# A nanobody interface with Spiroplasma YlxQ

The target is YlxQ, a putative ribosomal protein from Spiroplasma. The site considered here comprises a central helix, the loop that follows it, and the C-terminal region.

Target sequence: MLQQKGYSYLGLAKKAGKLVTGALLLTAIKQQKIFLVLNSIDGGATQAKKYEQKCFYYHIPYFKCLEPTLTQQALGTDNVKTLGISDRHLAQSLLTLLTNQEE

Starting nanobody (VHH) sequence: QVQLVESGGGLVQAGGSLRLSCAASGFTGTIKIMGWYRQAPGKQRELVAAIYDDGSTYYADFVKGRFTISRGNAKNTVYLQMNSLSVEDTAVYYCATFLSRGRGQLKRMYWGQGTQVTVSS

Predicted structure:
Amino acid sequence: MLQQKGYSYLGLAKKAGKLVTGALLLTAIKQQKIFLVLNSIDGGATQAKKYEQKCFYYHIPYFKCLEPTLTQQALGTDNVKTLGISDRHLAQSLLTLLTNQEE
Amino acid sequence: QVQLVESGGGLVQAGGSLRLSCAASGFTGTIKIMGWYRQAPGKQRELVAAIYDDGSTYYADFVKGRFTISRGNAKNTVYLQMNSLSVEDTAVYYCATFLSRGRGQLKRMYWGQGTQVTVSS
């Protein structure tokens, strides 16, 4: 589960134009522009498997961690199921946070 | 610590066969994805085949039905049966998996050290 500080980073990524969602995400992954993928905890199994397989293919860290309500609050949009971070430094900051949570 | 140990590489004549093996250790829980990548000199590492926990598989287009990926009974071992080998298959083959450490759900790549496959004409 992503902590409150993580949702602040997501808000910053969106403001900086470094957050990719929706139909553009798969294209951005294939173009190697994505450095971290986050998925919603309520995402469907088919969608989750699709992105997990792409992240395996492109060597992208993957985390099923997004709480739908907190994500909506952070991004101001409904029903974001999967997002990608297109800035290497912001992705690394989030990875550091997530790694500390796991130990 | 997660470790992947490959074996089964070597020198083989074109048209021949090899069977690669990889065993994973140092993890908790269930491995959902295991696969094989290869890297030829001067080229980028590319996915060859993958197998998932539900038994489904992926093969790169260049495999053309020649290779078969499978899992062992313990589910922490993966095999790549390679038939009808050609010189173009010469590469270092890496076992790979996509795992979370500990109780988290952050998944990352883990790689073996690689095993050389050399196909002579």
């Amino acid at each position: 589960m992503l902590q409150q500080k993580g949702y602040s980073y997501l808000g910053l990524a969106k403001k900086a134009g470094k957050l990719v969602t929706g139909a553009l995400l798969l294209t951005a992954i294939k173009q190697q522009k994505i450095f971290l993928v986050l998925n919603s905890i309520d995402g469907g199994a088919t969608q989750a498997k699709k992105y997990e397989q792409k992240c395996f293919y492109y060597h992208i860290p993957y985390f099923k961690c997004l709480e739908p309500t907190l994500t909506q609050q952070a991004l101001g949009t409904d029903n974001v199921k999967t997002l990608g971070i297109s800035d290497r430094h912001l992705a690394q900051s989030l990875l550091t946070l997530l790694t500390n949570q796991e130990e | 610590q997660v470790q992947l140990v490959e074996s089964g590489g070597g020198l083989v004549q074109a048209g021949g066969s090899l069977r690669l093996s990889c065993a994973a250790s140092g993890f908790t829980g269930t491995i959902k994805i295991m696969g094989w990548y290869r890297q030829a000199p001067g080229k980028q590492r590319e996915l060859v085949a993958a197998i998932y926990d539900d038994g489904s598989t992926y093969y790169a287009d260049f495999v053309k039905g020649r290779f078969t990926i499978s899992r062992g009974n313990a589910k922490n071992t993966v095999y790549l049966q390679m038939n009808s080998l050609s010189v173009e298959d010469t590469a270092v083959y890496y076992c790979a998996t996509f795992l979370s450490r500990g109780r988290g759900q952050l998944k990352r790549m883990y790689w073996g050290q690689g095993t050389q496959v050399t196909v002579s004409s």

All structures and binding outcomes below come from computation, not from measurement. Residues are numbered sequentially along each chain, without an antibody numbering scheme, and belong to the binder unless marked as the target's. Each trial modifies the best design so far, called the template, and is compared with it.

## The central helix

Trial 1 introduces I33D/Y52I, and the predicted binding verdict is strongly unfavorable. In the template, I33 in CDR1 rests against target E52 and F56, and Y52 in CDR2 against target Q53. The variant cannot be placed reliably on the target. An aspartate beside a glutamate and an aromatic ring is plausibly a poor match, although the two changes cannot be separated.

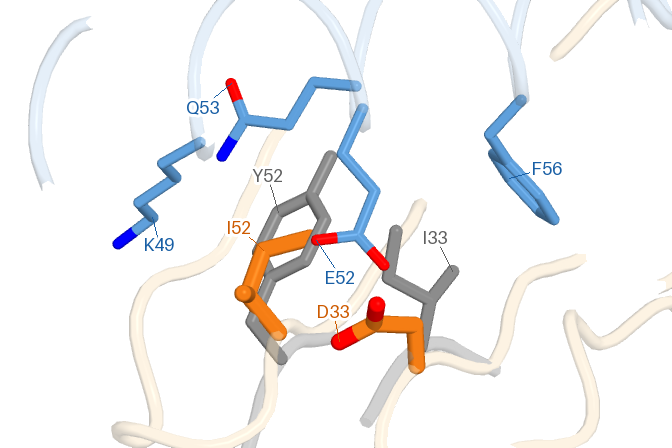
I33D/Y52I laid onto the template's pose near target E52, Q53 and F56, with old side chains gray, new ones orange and target residues blue. Here and below, any dashes link polar atoms that lie close in one sampled model; the discussion ignores those that don't recur across predictions.

With Y52T/F98Y/L106I, trial 2 is predicted to bind more loosely, and its binding mode is uncertain. Besides shortening the residue facing target Q53, it alters two hydrophobic CDR3 residues: F98 sits among target E52, C55, F56 and Y62, and L106 meets target F63 and L95. An added hydroxyl or a shifted branch may matter in such close quarters.

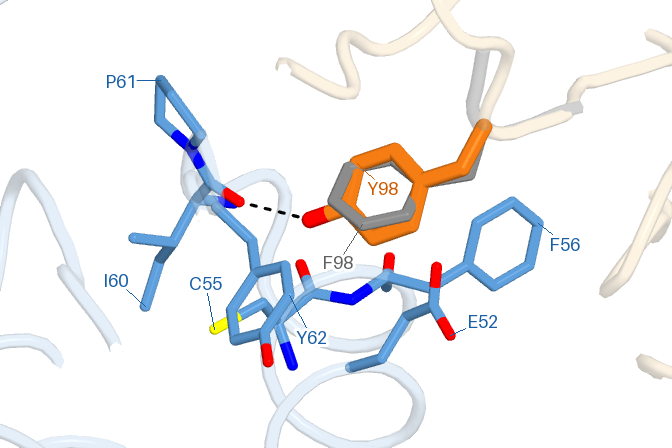
F98Y with target E52, C55, F56 and Y62.

## The CDR3 surface and target E52

In trial 3, modelled binding after R108G deteriorates. R108 in CDR3 donates a hydrogen bond to target T99 in the C-terminal helix, and the variant yields no dependable complex. Glycine removes the side chain and frees the backbone, either of which could explain the loss.

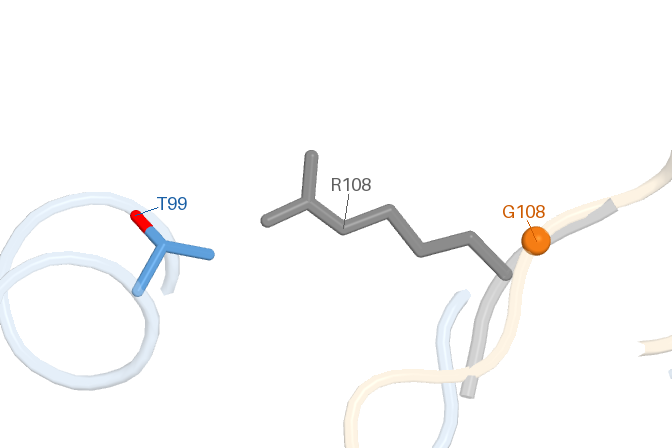
R108G with target T99.

For K32R/Q105H/K107S in trial 4, the computed verdict is favorable. K32 in CDR1 has no stable partner, whereas R32 lies against target E52 and forms a salt bridge with it. S107 trades the lysine's salt bridge to that same glutamate for a hydrogen bond, keeps the backbone pairing with target Y62 and now also packs against it. H105 only grazes the target where Q105 had contacted target F63, and positions 105 and 106 lose their backbone hydrogen bonds to target E102.

The charge partner of target E52 thus moves from CDR3 to CDR1, which may account for the gain, though no change is isolated. All three enter the template.

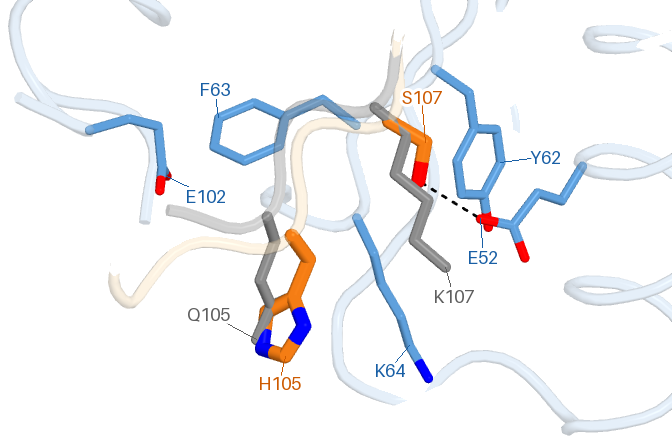
Q105H/K107S with target E52, Y62, F63, K64 and E102.

Trial 5, R32K/A50F, is expected to bind less tightly. The restored lysine scarcely reaches target E52, and the salt bridge disappears. F50 in CDR2 adds target Q53 to the alanine's contact with target F56. Y52 and H105 gain hydrogen bonds, while S107 and R108 lose theirs to target E52 and T99, respectively. The new contacts apparently do not repay the losses.

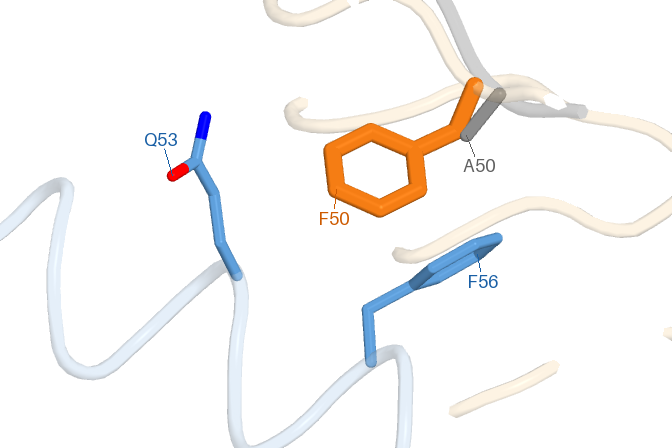
A50F with target Q53 and F56.

Predicted binding after F98M, trial 6, worsens. The template's ring touches target E52, C55, F56 and Y62, spanning the helix and the following loop, whereas the methionine variant has no well-defined placement. Hydrophobicity alone seems insufficient here, and a flat, rigid ring probably fits better than a flexible chain.

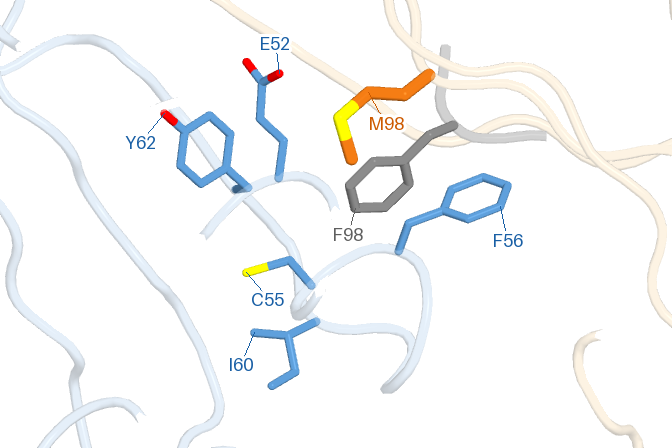
F98M with target E52, C55, F56, I60 and Y62.

## The patch around target F63 and T99

Trial 7 makes L106Y/R108S, with an unfavorable predicted verdict. L106 contacts target F63, L95 and E102, and R108 bonds to target T99. No reliable arrangement emerges for the variant. Tyrosine may be too bulky for the leucine's place, and serine too short to span the arginine's distance.

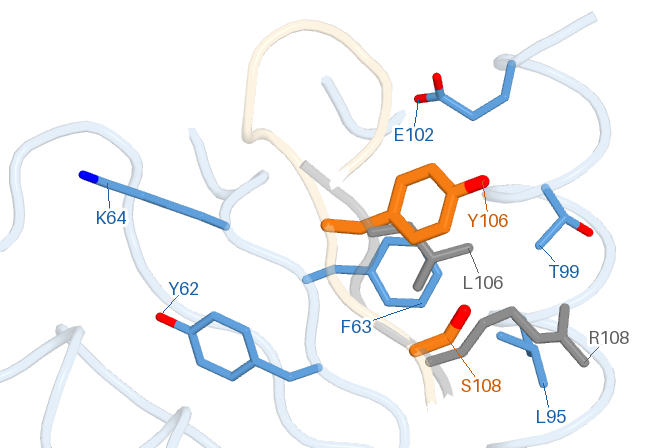
L106Y/R108S with target F63, L95, T99 and E102.

Carrying S56W/T97V/R108Q, the trial 8 binder is modelled as binding far more loosely, without a settled position on the target. S56 in CDR2 and T97 in CDR3 only brush target K49 and F56, respectively, so R108 has the only firm contact of the three. Its replacement may contribute, as in trial 3, but the added bulk of tryptophan or the loss of the threonine hydroxyl could too.

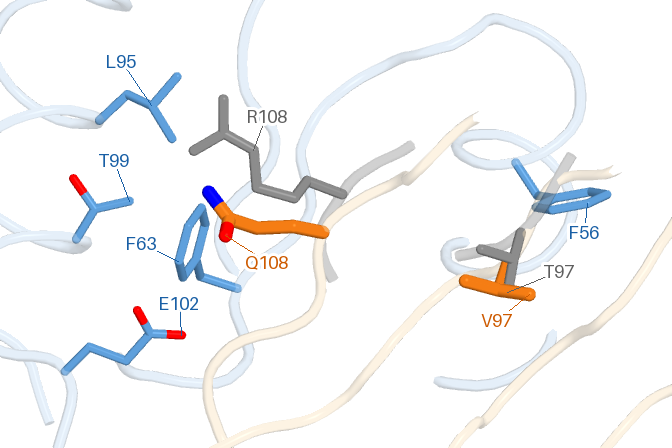
T97V/R108Q with target F56, L95 and T99.

In trial 9, computed binding after A50V/G104E/H105P deteriorates sharply. In the template, A50 touches target F56, the G104 backbone bonds to target E102, and H105 lies loosely beside the target loop. The new contacts are uncertain. Glutamate could repel the acidic target tail, while proline restricts the backbone and removes an amide hydrogen.

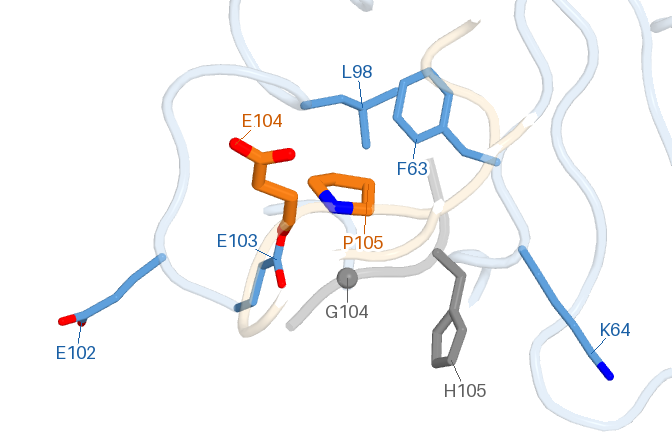
G104E/H105P with target F63, K64, E102 and E103.

## From target F56 to Y62

For R32S/M109S, trial 10, the predicted verdict is strongly unfavorable, and no trustworthy complex is obtained. Serine cannot reproduce the R32 salt bridge to target E52, and it offers little of the surface that M109, late in CDR3, lays against target F56 and H59. Two separate supports are probably weakened at once.

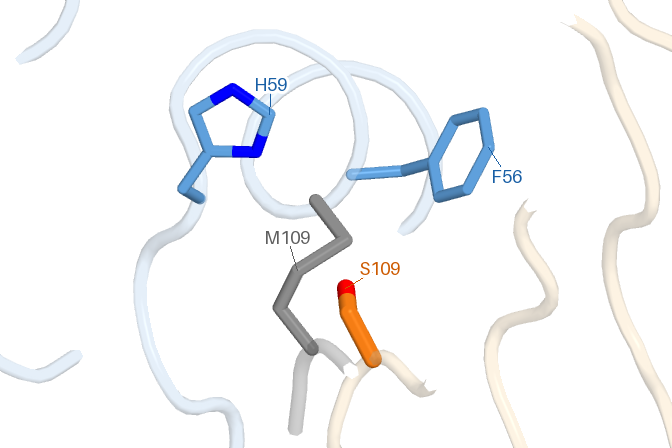
M109S with target F56 and H59.

With S107H alone, trial 11 is predicted to hold the target more loosely. Histidine preserves both the backbone pairing and the packing with target Y62, but lacks the serine's hydrogen bond to target E52. That loss may contribute, or the ring may simply be harder to accommodate.

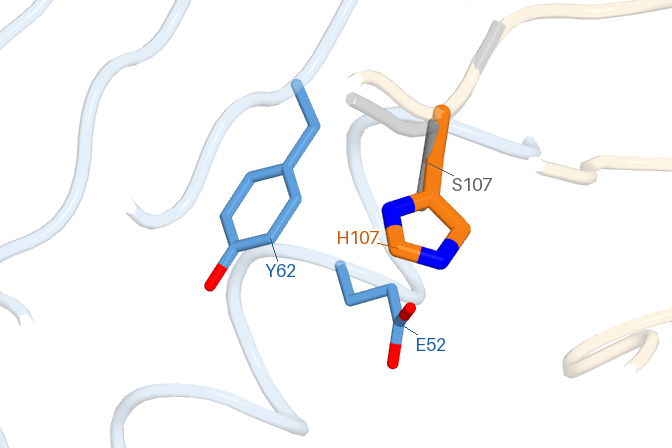
S107H with target E52 and Y62.

Modelled binding after G102R/M109N improves in trial 12. Position 102 in CDR3 only skims target E102 with either residue. N109 stays against target F56 and, while giving up the methionine's contact with target H59, adds a hydrogen bond to the target F56 backbone. R108 gains packing with target P61, whereas I33 and S107 lose contacts with target E52, and framework Y37 loses a hydrogen bond to target H59. A short amide plausibly suits the exposed backbone near the helix end, but its effect is not isolated. Both changes are carried forward.

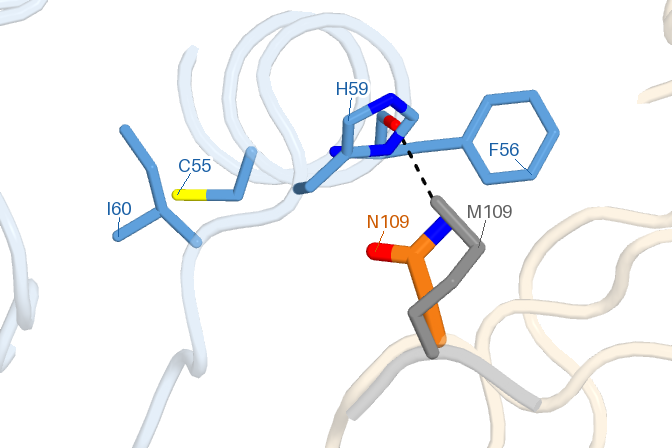
M109N with target C55, F56, H59 and I60.

## The target's acidic tail

Trial 13 makes R101G, and the computed verdict is strongly favorable. R101 in CDR3 hardly engages target E102 despite their opposite charges, whereas G101 bonds to it through the backbone. T28 in CDR1 gains a hydrogen bond to target E103, and I33 regains target E52. The gain comes even though R32 now lies near the like-charged target K64 and N109 loses its packing with target F56. Glycine probably lets the loop adopt a shape that presents its backbone to the tail. It joins the template.

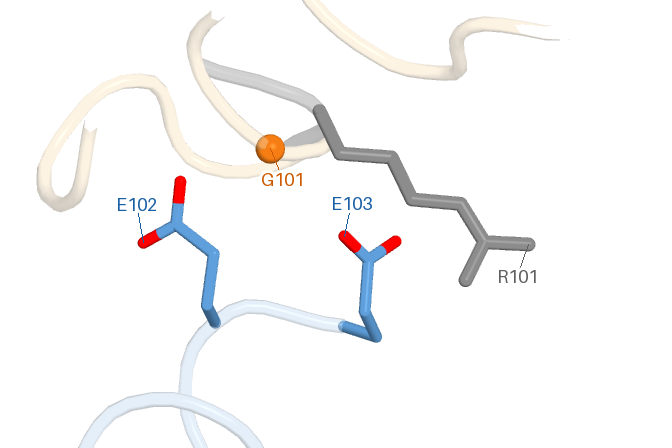
R101G with target E102 and E103.

Trial 14, T28I/L106G, is expected to bind much more loosely. I28 loses the threonine's hydrogen bond to target E103. L106 by now nestles among target F63, L95, L98, T99 and E102, and glycine leaves this largely hydrophobic patch almost untouched. R102 also loses the hold on target E103 that it has in the template. Hydrogen bonds gained by Y37 and S107 evidently do not compensate.

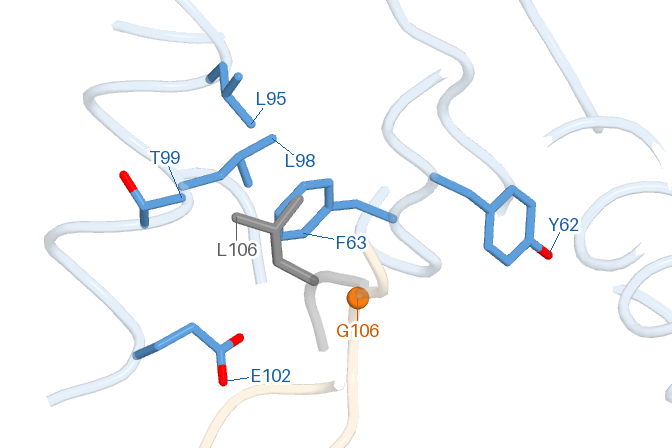
L106G with target F63, L95, L98, T99 and E102.

In trial 15, predicted binding after G104Y deteriorates greatly. Tyrosine keeps the backbone bond to target E102 and adds packing with target Q101 and E102. Elsewhere Y37 and S107 gain contacts, but the bonds from T28 to target E103 and from G101 to target E102, both acquired in trial 13, disappear. A large side chain here seems to disturb the wider fit of the tail even as it makes contacts of its own.

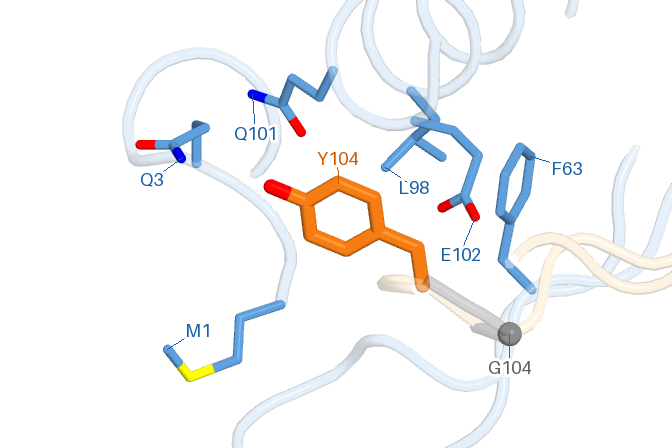
G104Y near target Q101 and E102, with the old binder laid onto the new pose.

## CDR2 and the base of CDR3

For Y52N/R102Y/N109H in trial 16, the modelled verdict is strongly unfavorable. N52 still touches target Q53, but Y102 lacks the arginine's contacts with target E103. H109 packs against target C55, F56 and P61 without the asparagine's hydrogen bond. The binder shifts, gaining a salt bridge from D53 to target K49 while T28 loses target E103 and F98 loses target C55. New contacts on the central helix appear not to make up for a weaker hold on the tail.

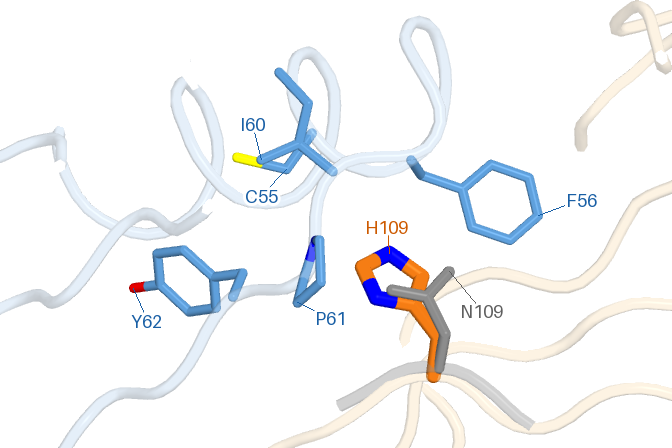
N109H near target C55, F56 and P61, with the old binder laid onto the new pose.

With A50I/F98I/N109W, trial 17 is predicted to bind far more weakly, and its placement is unresolved. All three positions border target F56: A50 touches it lightly, F98 packs against it, and N109 bonds to its backbone. Removing the ring at 98 while enlarging the other two residues could leave a gap in one place and crowding in others.

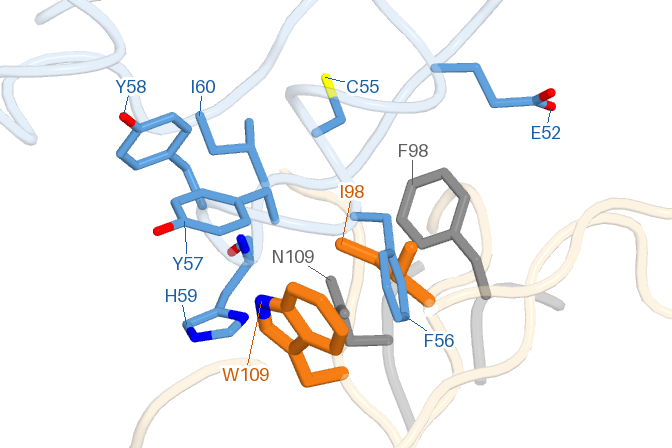
F98I/N109W laid onto the template's pose near target E52, C55, F56 and H59.

## The whole interface

The best design is that of trial 13, which carries K32R/R101G/G102R/Q105H/K107S/M109N. It is predicted to bind far better than the starting nanobody, and its interface is modelled with confidence.

Final sequence: QVQLVESGGGLVQAGGSLRLSCAASGFTGTIRIMGWYRQAPGKQRELVAAIYDDGSTYYADFVKGRFTISRGNAKNTVYLQMNSLSVEDTAVYYCATFLSGRRGHLSRNYWGQGTQVTVSS

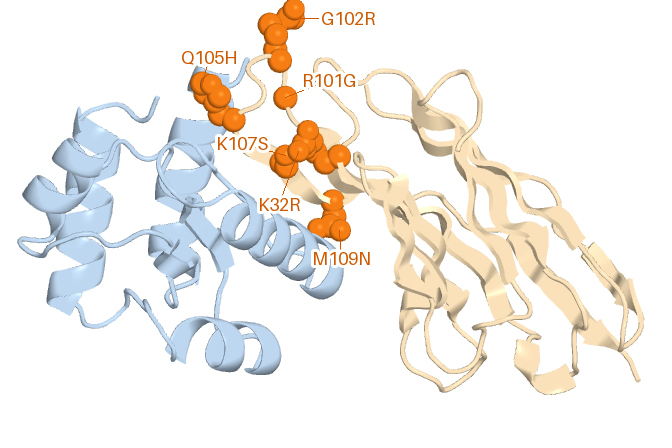
The final complex, with the target pale blue, the binder pale orange and side chains that differ from the start as orange spheres.

On the central helix, the predictions favor hydrophobic cover for target F56 from I33, L47, A96 and F98, with phenylalanine preferred to methionine at 98. Polar partners surround this center: R32 pairs with target E52, D54 with target K49, and the short amide of N109 with the target backbone. Framework Y37 and W111 meet target H59. Of these, Y37, L47, D54, A96 and W111 are never varied, and support for R32, I33 and N109 comes only from combined changes.

Along the target loop and C-terminal helix, the models favor backbone pairing of H105 and S107 with target K64 and Y62, respectively, with serine preferred to histidine at 107. They also favor leucine at 106 for the hydrophobic patch and arginine at 108 to reach target T99. The acidic tail is held largely by the backbone of binder residues 101 to 106, assisted by the T28 hydroxyl, and glycine is the preferred residue of those tried at 101 and 104.

The predictions argue against bulk at those two glycines and against shortening R108. Less directly, since the changes come in combination, they also argue against replacing L106 or Y52, enlarging A50, and introducing acidic residues at 33 or 104, next to target glutamates.